# Side-chain changes in a nanobody against a Eubacteriales prohead protease

The surface covered by the starting nanobody on its target, a prohead protease from Eubacteriales, spanned the N-terminal helix, the end of a second helix and the C-terminal strand of the sequence shown, which may be one domain of the protein. All structures and outcomes described here were computed, and none was measured in an experiment.

Target sequence: MDIRKLLFKTLNIKPITNLTVDNKVYYLHIPNIPKEGQYVEYEILNEYGEDYGDGREILTTYRIQVDIFSYKAGDKFFELEKEIRKAMLSNGFIKENVFDAYEKETKLYHKAMRFNITL

Starting nanobody (VHH): QVQLQESGGGLVQPGSSLRLSCAASGFTLSKAPLHWVRQAPGKGPEWVSSIIGEISFINYATSVKGRFSISRDNPSKTLYLQMNSLRPEDSAVYYCAAWAKPLDSTGDSAPIYRGQGTQVTVSS

This is the structural model for those sequences.
């Protein structure tokens, strides 16, 4: 199962990308941090499955984090969270915790959204 | 209550086709991860195919790719597996499965709802 491709197809939609500075979502790390606006990174935090008998096709649980980084915690920041949650839930991801922080050194607001899925 | 019921199995000759159906209720079919899993006698379960979410993200096991086709019909709440060019090694009980893990469960693999299964036997 290609979890990275599923995540990309889930998140790379206009309701999400139109709210980002460069109309993209990034796996793990954006290459160049923009000077304004907001951007999205996603990652697989861990995965686990069960031992199988003589087959390889055991379902795997993936824990996912989607991060929003923004220079403003305003309407677009809130709306991007809503659109990400909507998209992830529509494709079978289960919502977990959400964590907000402000990164003083970079002056970025940070929202970390956690999900899981078993595939 | 989540309910899944498979049908469409049977005894067929090699090279034949069958279409399996899975009647589903008690969850939103269009959003749930949906799977076909098979189990031959004396063997562990083998994942066959999945269709995931409203985007209909589809994957197949290498052993069936190019021969099997998964689909679903959301209005009729039915998942399908079209099996073409059947081989004796495809003989198994076929189960449809849906994922419905409670959000606050801790640590273990979540239970998967599956039906009673339908037998497919490919034999000369």
């Amino acid at each position: 199962m290609d979890i990275r491709k599923l995540l990309f197809k889930t998140l790379n939609i206009k309701p999400i990308t139109n709210l980002t500075v460069d109309n993209k979502v990034y796996y793990l790390h954006i290459p160049n941090i923009p000077k304004e606006g907001q951007y999205v990174e996603y990652e697989i935090l861990n995965e686990y499955g069960e031992d199988y008998g003589d087959g390889r096709e055991i379902l795997t649980t993936y824990r996912i984090q989607v991060d929003i980084f923004s220079y403003k915690a305003g309407d677009k920041f809130f709306e991007l969270e809503k659109e990400i949650r909507k998209a992830m839930l529509s494709n079978g991801f289960i919502k977990e915790n959400v964590f907000d922080a402000y990164e003083k050194e970079t002056k970025l607001y940070h929202k970390a959204m956690r999900f899981n899925i078993t595939l | 209550q989540v309910q899944l019921q498979e049908s469409g199995g049977g005894l067929v000759q090699p090279g034949s086709s069958l279409r399996l159906s899975c009647a589903a209720s008690g969850f939103t079919l269009s959003k749930a991860p949906l799977h076909w899993v098979r189990q031959a006698p004396g063997k562990g379960p083998e994942w066959v195919s999945s269709i995931i979410g409203e985007i209909s993200f589809i994957n197949y096991a290498t052993s069936v790719k190019g021969r099997f086709s998964i689909s679903r019909d959301n209005p009729s709440k039915t998942l399908y597996l079209q099996m073409n060019s059947l081989r004796p090694e495809d003989s198994a009980v076929y189960y449809c499965a849906a994922w419905a893990k409670p959000l606050d469960s801790t640590g273990d693999s979540a239970p998967i709802y599956r039906g009673q299964g339908t037998q497919v036997t490919v034999s000369s």

Numbering is sequential along each chain and follows no antibody scheme. Target residues are identified as such, and all others belong to the binder, whose binding loops are CDR1, CDR2 and CDR3. Each mutant was built from and compared with the baseline, the best design up to that point.

## 1. His35→Trp + Glu54→His + Phe57→Ser

When His35→Trp + Glu54→His + Phe57→Ser was modeled, the complex was strongly destabilized. His35 in CDR1 had touched target Leu119. In CDR2, Glu54 had hydrogen-bonded to target Ser90 and Asn91, and Phe57 had covered target Met1, Lys5, Leu6 and Lys9. The mutant could not be placed reliably; loss of the phenyl ring may have contributed, but the changes were not separable.

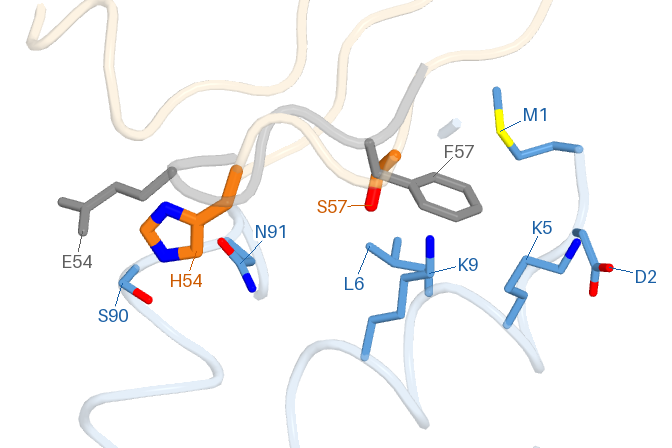
Phe57→Ser and Glu54→His, laid onto the earlier pose, near target Met1, Lys5, Leu6, Lys9, Ser90 and Asn91, with old side chains gray, new ones orange and target residues blue. The close-ups each come from a single predicted structure, whose polar contacts are dashed; the discussion ignores those that don't recur across predictions.

## 2. Ile55→Asp + Gly107→Ile

When introduced into this binder, Ile55→Asp + Gly107→Ile severely impaired predicted binding. Ile55 in CDR2 had rested against target Lys9 and Asn91, while Gly107 in CDR3 had made no lasting contact. An aspartate near a lysine might seem attractive, but no dependable binding geometry emerged, and either change could have been responsible.

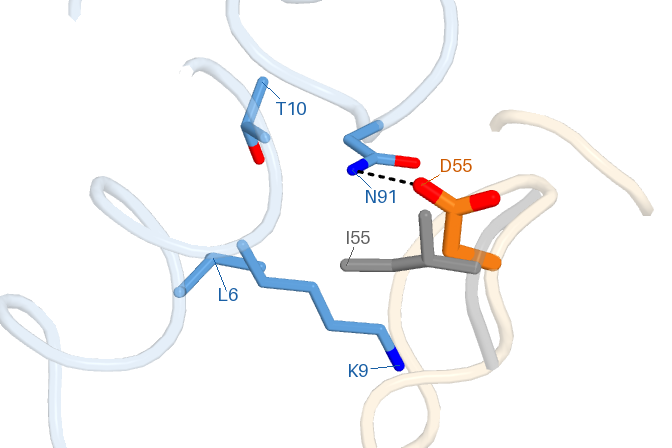
Ile55→Asp beside target Leu6, Lys9, Thr10 and Asn91.

## 3. Trp99→Phe

In this binder, Trp99→Phe boosted predicted binding and became part of the baseline. Tryptophan at this CDR3 position had contacted target Thr118; phenylalanine kept that contact and also reached target Leu59. The smaller, wholly nonpolar ring probably fitted more easily against these side chains.

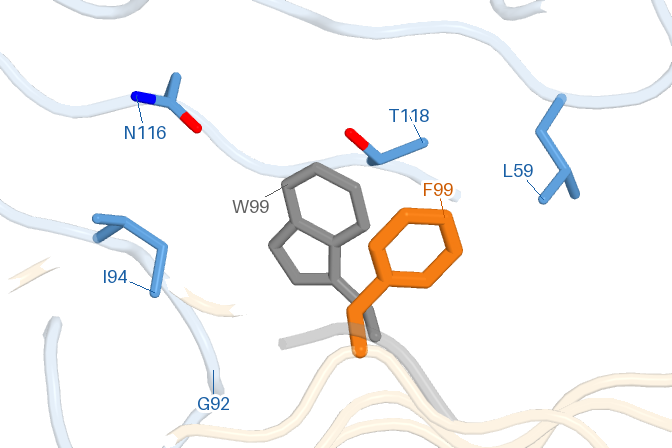
Trp99→Phe with target Leu59, Gly92, Ile94, Asn116 and Thr118.

## 4. Ile55→Leu + Ala110→Leu

When Ile55→Leu + Ala110→Leu was modeled, the complex was greatly destabilized. Leu55 retained the packing and backbone hydrogen bond with target Asn91 and added contact with target Lys9. Leu110 in CDR3 touched target Ile94, as alanine had. Phe57 lost target Met1, but these modest differences did not explain so large a decline.

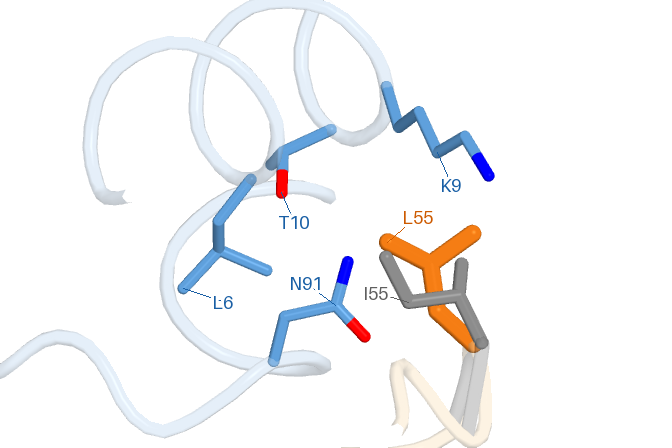
Ile55→Leu near target Leu6, Lys9, Thr10 and Asn91.

## 5. Ser56→Gly + Pro111→Leu

Introducing Ser56→Gly + Pro111→Leu improved predicted binding, and both changes were carried forward. Neither position, in CDR2 and CDR3 respectively, consistently touched the target before or after. Elsewhere, Ile52 gained target Met1, and Phe99 exchanged target Leu59 for target Ile94 and Ile117. Adding glycine and removing proline both loosen a backbone, which may have let the loops settle onto these hydrophobic residues.

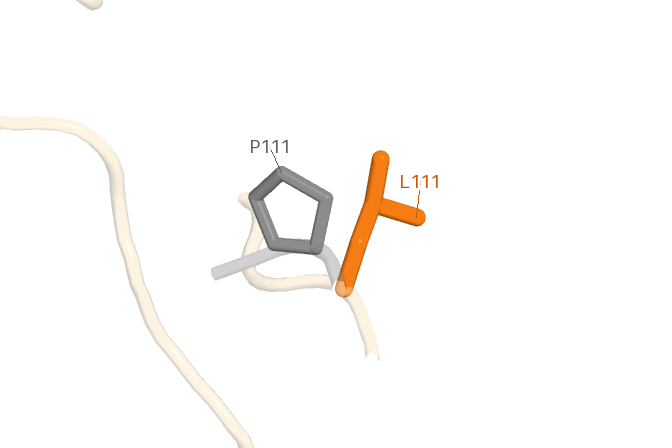
Pro111→Leu, with no target residue close enough to be drawn.

## 6. Gly53→Asn + Ser109→Arg

In this binder, Gly53→Asn + Ser109→Arg sharply reduced predicted binding and left its placement uncertain. Gly53 in CDR2 had grazed target Ser90 and Asn91, whereas Ser109 in CDR3 had lacked a regular partner. A side chain at position 53 may have crowded the neighboring backbone hydrogen bonds, although an effect of the arginine could not be excluded.

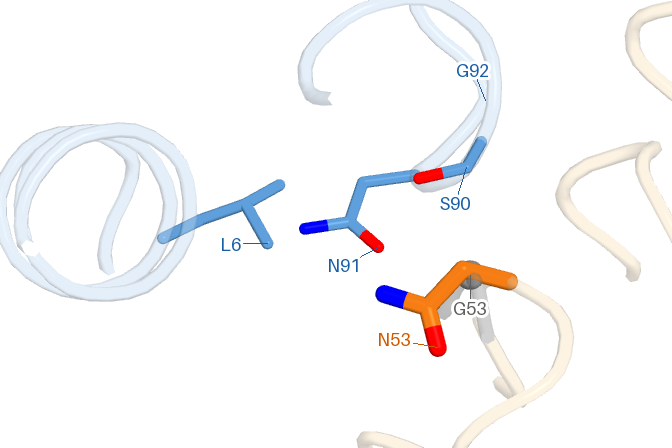
Gly53→Asn beside target Leu6, Ser90, Asn91 and Gly92.

## 7. Leu29→Phe + Ser50→Phe + Ile112→Val

When Leu29→Phe + Ser50→Phe + Ile112→Val was modeled, the complex was stabilized, and this mutant became the baseline. Position 29 in CDR1 stayed out of the interface, and Val112 in CDR3 kept isoleucine's contacts with target Tyr52, Leu59 and Thr118. In CDR2, Ser50 had only brushed target Met1, but Phe50 lay against target Asp2, which also gained packing from Phe57 and a hydrogen bond from Asn59.

Meanwhile, Ile52 and Asn59 released target Met1, and Pro33 released target Leu119. The new arrangement around target Asp2 plausibly outweighed these losses, though no change was tested alone.

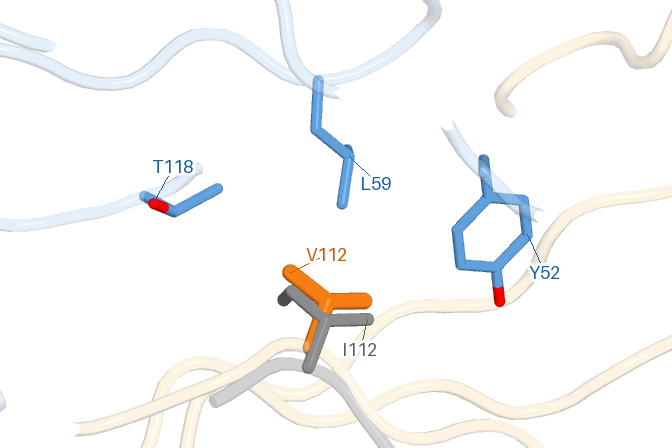
Ile112→Val with target Tyr52, Leu59 and Thr118.

## 8. His35→Met + Ala110→Leu

When introduced into this binder, His35→Met + Ala110→Leu greatly impaired predicted binding. His35 had contacted target Leu59 and Leu119, and Ala110 target Ile94. Although both replacements offered hydrophobic side chains to hydrophobic partners, no well-defined complex resulted, suggesting that shape mattered as well as polarity.

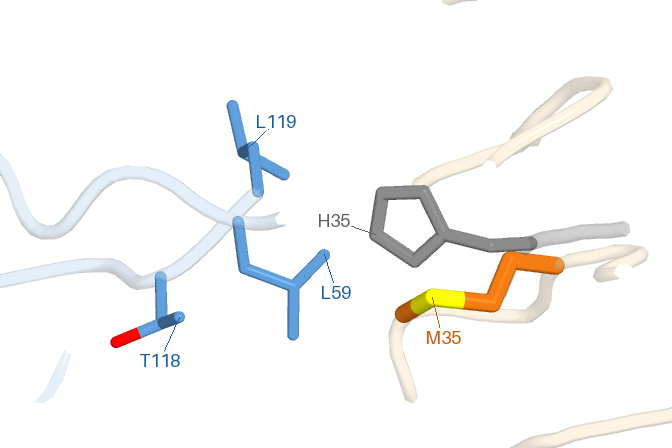
His35→Met near target Leu59, Thr118 and Leu119.

## 9. His35→Ile

On its own, His35→Ile reduced predicted binding. Isoleucine preserved the contact with target Leu59 but not that with target Leu119, and Ile55 lost target Lys9. The flat histidine ring apparently bridged the leucines better than a branched aliphatic side chain.

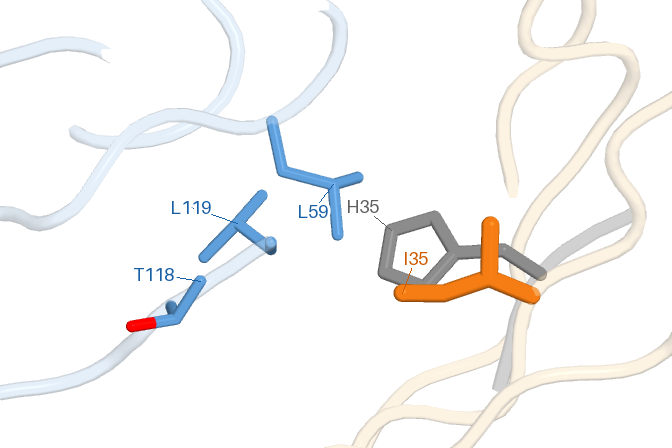
His35→Ile near target Leu59, Thr118 and Leu119.

## 10. Phe57→Glu

When Phe57→Glu was modeled, the complex was strongly destabilized. Phenylalanine had lain across target Asp2, Lys5, Leu6 and Lys9; glutamate touched only target Met1 and Lys9, forming a salt bridge with the latter. Phe50 shifted from target Asp2 to Met1, and Asn59 lost its hydrogen bond, though Pro33 regained target Leu119. The salt bridge seemed a poor substitute for broad aromatic packing along the helix.

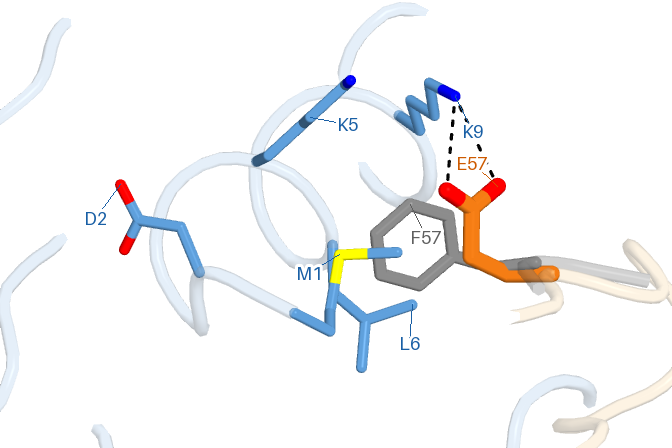
Phe57→Glu with target Met1, Asp2, Lys5, Leu6 and Lys9.

## 11. Lys31→Tyr + Phe57→His + Ala110→Val

Introducing Lys31→Tyr + Phe57→His + Ala110→Val severely impaired predicted binding. Lys31 in CDR1 had touched target Ser90 and shared a backbone hydrogen bond with target Gly92, while Phe57 had covered the N-terminal helix and Ala110 had met target Ile94. The smaller, more polar ring at position 57 may have contributed, but the model was too uncertain to show new contacts.

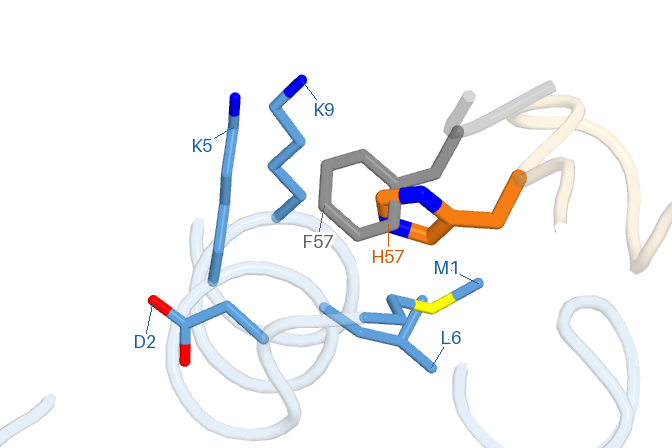
Phe57→His with target Met1, Asp2, Lys5, Leu6 and Lys9.

## 12. Phe50→Met + Asn59→Asp + Val112→Ala

In this binder, Phe50→Met + Asn59→Asp + Val112→Ala greatly reduced predicted binding, leaving no reliable complex. Phe50 and Asn59 had both engaged target Asp2, which an aspartate at position 59 could repel. Alanine would also offer less surface than Val112 had to target Tyr52, Leu59 and Thr118. Neither explanation was tested separately.

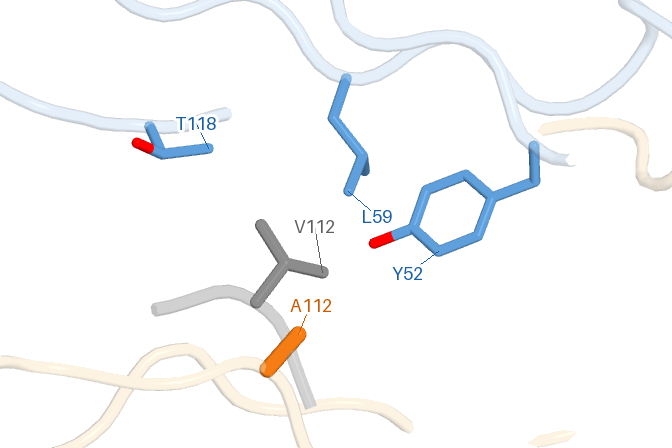
Val112→Ala beside target Tyr52, Leu59 and Thr118.

## 13. Lys31→Leu + Phe99→Lys

When Lys31→Leu + Phe99→Lys was modeled, the complex was severely destabilized. Leu31 still touched target Ser90 but lacked the backbone hydrogen bond to target Gly92. Lys99 formed a salt bridge with target Glu50 and a hydrogen bond with target Thr118, while giving up target Ile94 and Ile117. Pro33, Ala110 and Val112 also lost target Ile117, Ile94 and Thr118, respectively. The polar gains apparently did not repay the lost packing across the strands.

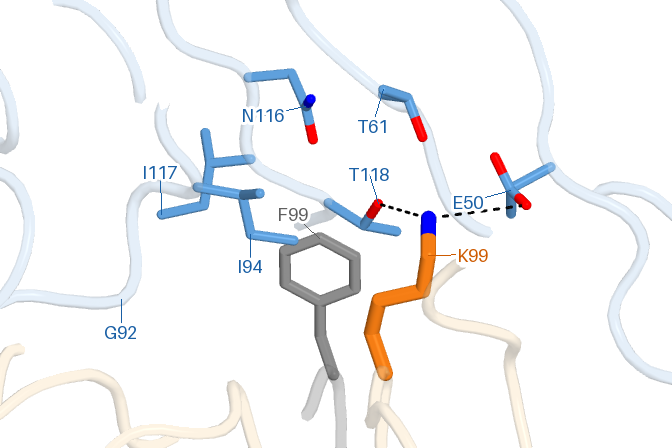
Phe99→Lys among target Glu50, Ile94, Asn116, Ile117 and Thr118.

## 14. Phe50→Ser + Phe99→Trp

When introduced into this binder, Phe50→Ser + Phe99→Trp, which restored the starting residues, impaired predicted binding. Ser50 merely skimmed target Met1, and target Asp2 lost its packing with positions 50 and 57 and its hydrogen bond with Asn59. Trp99 kept target Ile117 and Thr118 but not Ile94, and Val112 traded target Thr118 for Arg56. Pro33 and Ile52 recovered target Leu119 and Met1, respectively. The result supported the phenylalanines as a pair without separating their contributions.

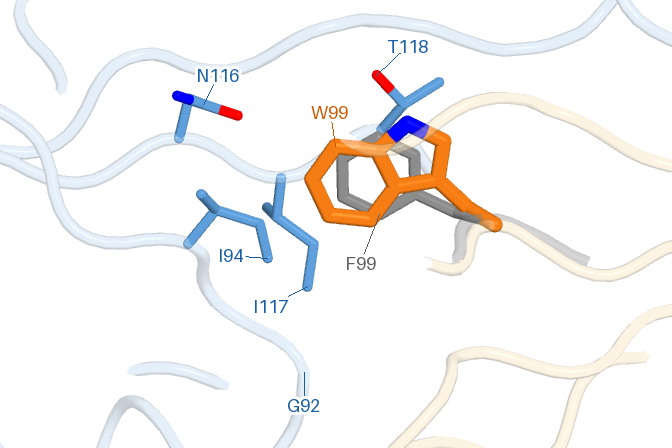
Phe99→Trp with target Gly92, Ile94, Asn116, Ile117 and Thr118.

## 15. Pro33→Tyr + Phe99→Ser + Tyr113→Met

In this binder, Pro33→Tyr + Phe99→Ser + Tyr113→Met sharply reduced predicted binding, and its orientation was unresolved. Pro33 in CDR1 had shared target Ile117 with Phe99, while Tyr113 in CDR3 had made no persistent contact. Added bulk at position 33 or loss of the ring at position 99 could have disrupted this hydrophobic patch.

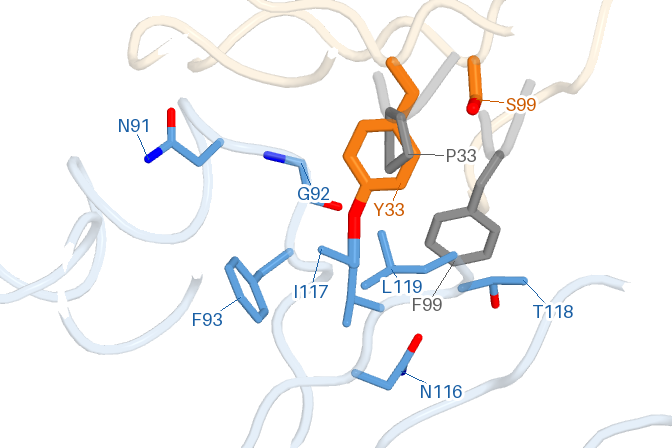
Pro33→Tyr and Phe99→Ser near target Gly92, Phe93, Ile117, Thr118 and Leu119.

## 16. Pro102→Gly

When Pro102→Gly was modeled, the complex was strongly destabilized. Neither residue at this CDR3 position had a lasting contact with the target, yet His35 lost target Leu59, and Phe99 lost target Ile94 and Ile117. Proline restricts the backbone far more than glycine, so Pro102 probably held the loop in a shape that supported those contacts.

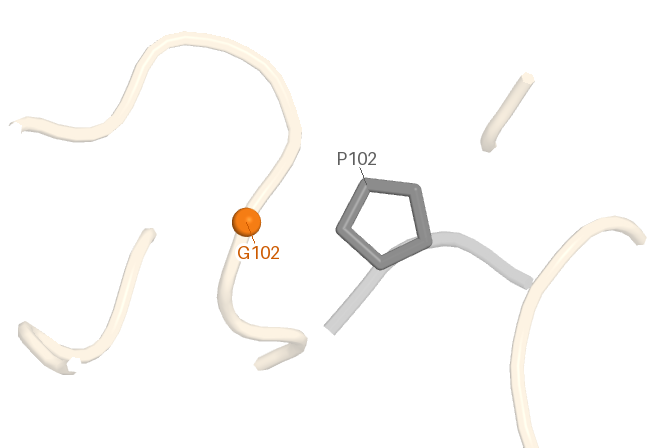
Pro102→Gly, with the old binder laid onto the new pose and no target residue close enough to be drawn.

## 17. Ile52→Leu + Gly53→Ala + Ala110→Val

Introducing Ile52→Leu + Gly53→Ala + Ala110→Val greatly impaired predicted binding and gave no trustworthy placement. Ile52 in CDR2 had contacted target Leu6 and Leu119, Gly53 had lain just beside target Ser90 and Asn91, and Ala110 had met target Ile94. Each change was conservative, suggesting that at least one site had little tolerance for altered branching or extra volume.

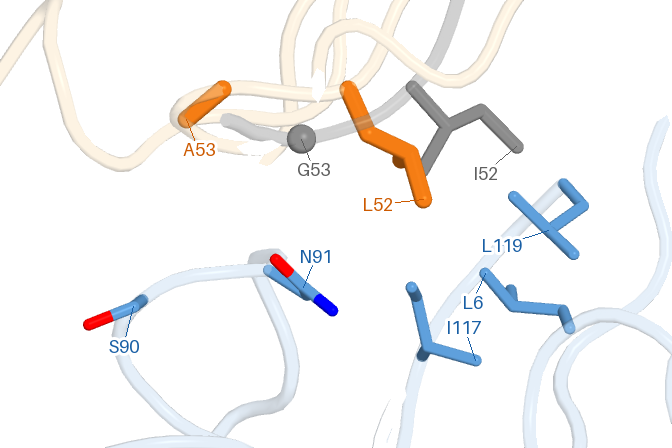
Ile52→Leu and Gly53→Ala with target Leu6, Ser90, Asn91, Ile117 and Leu119.

## 18. Lys31→Ser + Phe57→Asn + Ala97→Val

In this binder, Lys31→Ser + Phe57→Asn + Ala97→Val strongly reduced predicted binding. Ser31 preserved lysine's contacts. Asn57 touched target Leu6 and hydrogen-bonded to target Lys9 but no longer covered target Asp2 or Lys5. In CDR3, Ala97 had rested on target Tyr52, whereas valine only grazed target Tyr52 and Leu59. Phe50 moved from target Asp2 to Met1, Asn59 lost its hydrogen bond, and Ile55 lost target Lys9. The resemblance to Phe57→Glu suggested that losing the ring contributed.

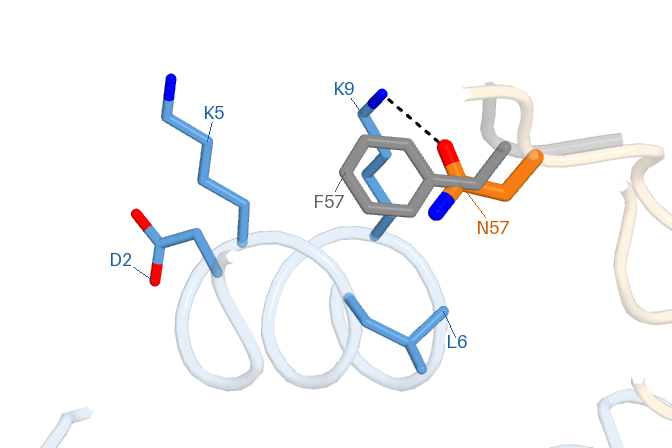
Phe57→Asn beside target Asp2, Lys5, Leu6 and Lys9.

## The final design and what the target favored

Mutant 7 was the best design overall, with predicted binding far better than that of the starting nanobody. It carried Leu29→Phe + Ser50→Phe + Ser56→Gly + Trp99→Phe + Pro111→Leu + Ile112→Val.

Final sequence: QVQLQESGGGLVQPGSSLRLSCAASGFTFSKAPLHWVRQAPGKGPEWVSFIIGEIGFINYATSVKGRFSISRDNPSKTLYLQMNSLRPEDSAVYYCAAFAKPLDSTGDSALVYRGQGTQVTVSS

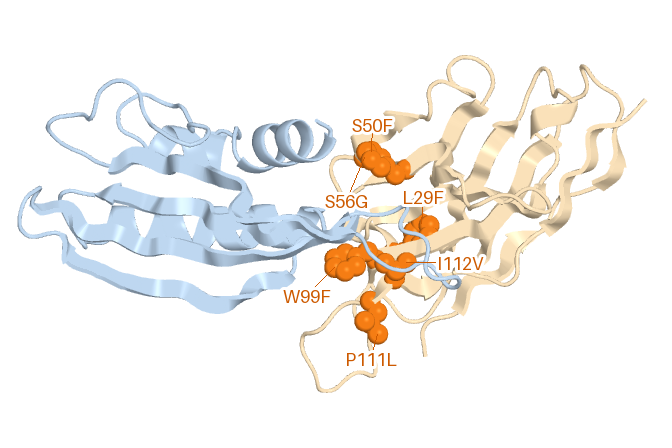
The whole final complex, with the target pale blue, the binder pale orange and side chains that differ from the start as orange spheres.

Along the target's N-terminal helix, the predictions favored a broad, nonpolar ring at binder position 57, with Phe50 and the neutral hydrogen-bonding Asn59 around target Asp2. On the strands, they favored Phe99 over tryptophan, in a patch formed by target Ile94, Ile117 and Thr118 and shared with the compact Pro33 and Ala110. His35 was preferred to isoleucine between target Leu59 and Leu119, and the branched Ile52 linked target Leu6 and Leu119.

Backbone hydrogen bonds at positions 31, 54 and 55 held target Ser90 to Gly92. The target loop bearing Tyr52, Arg56, Ile58 and Leu59 met the small nonpolar Ala97 and Val112, together with framework residues Val37, Pro45 and Arg114.

The predictions disfavored mutants that traded Phe57 or Phe99 for polar or charged side chains, even when a salt bridge formed. Enlarging Gly53 or Ala110 and replacing Ile55 also fared poorly, though only tested alongside other changes. Away from the target, backbone preferences depended on position: the models favored the looser Gly56 and Leu111 together, but a rigid proline over glycine at position 102.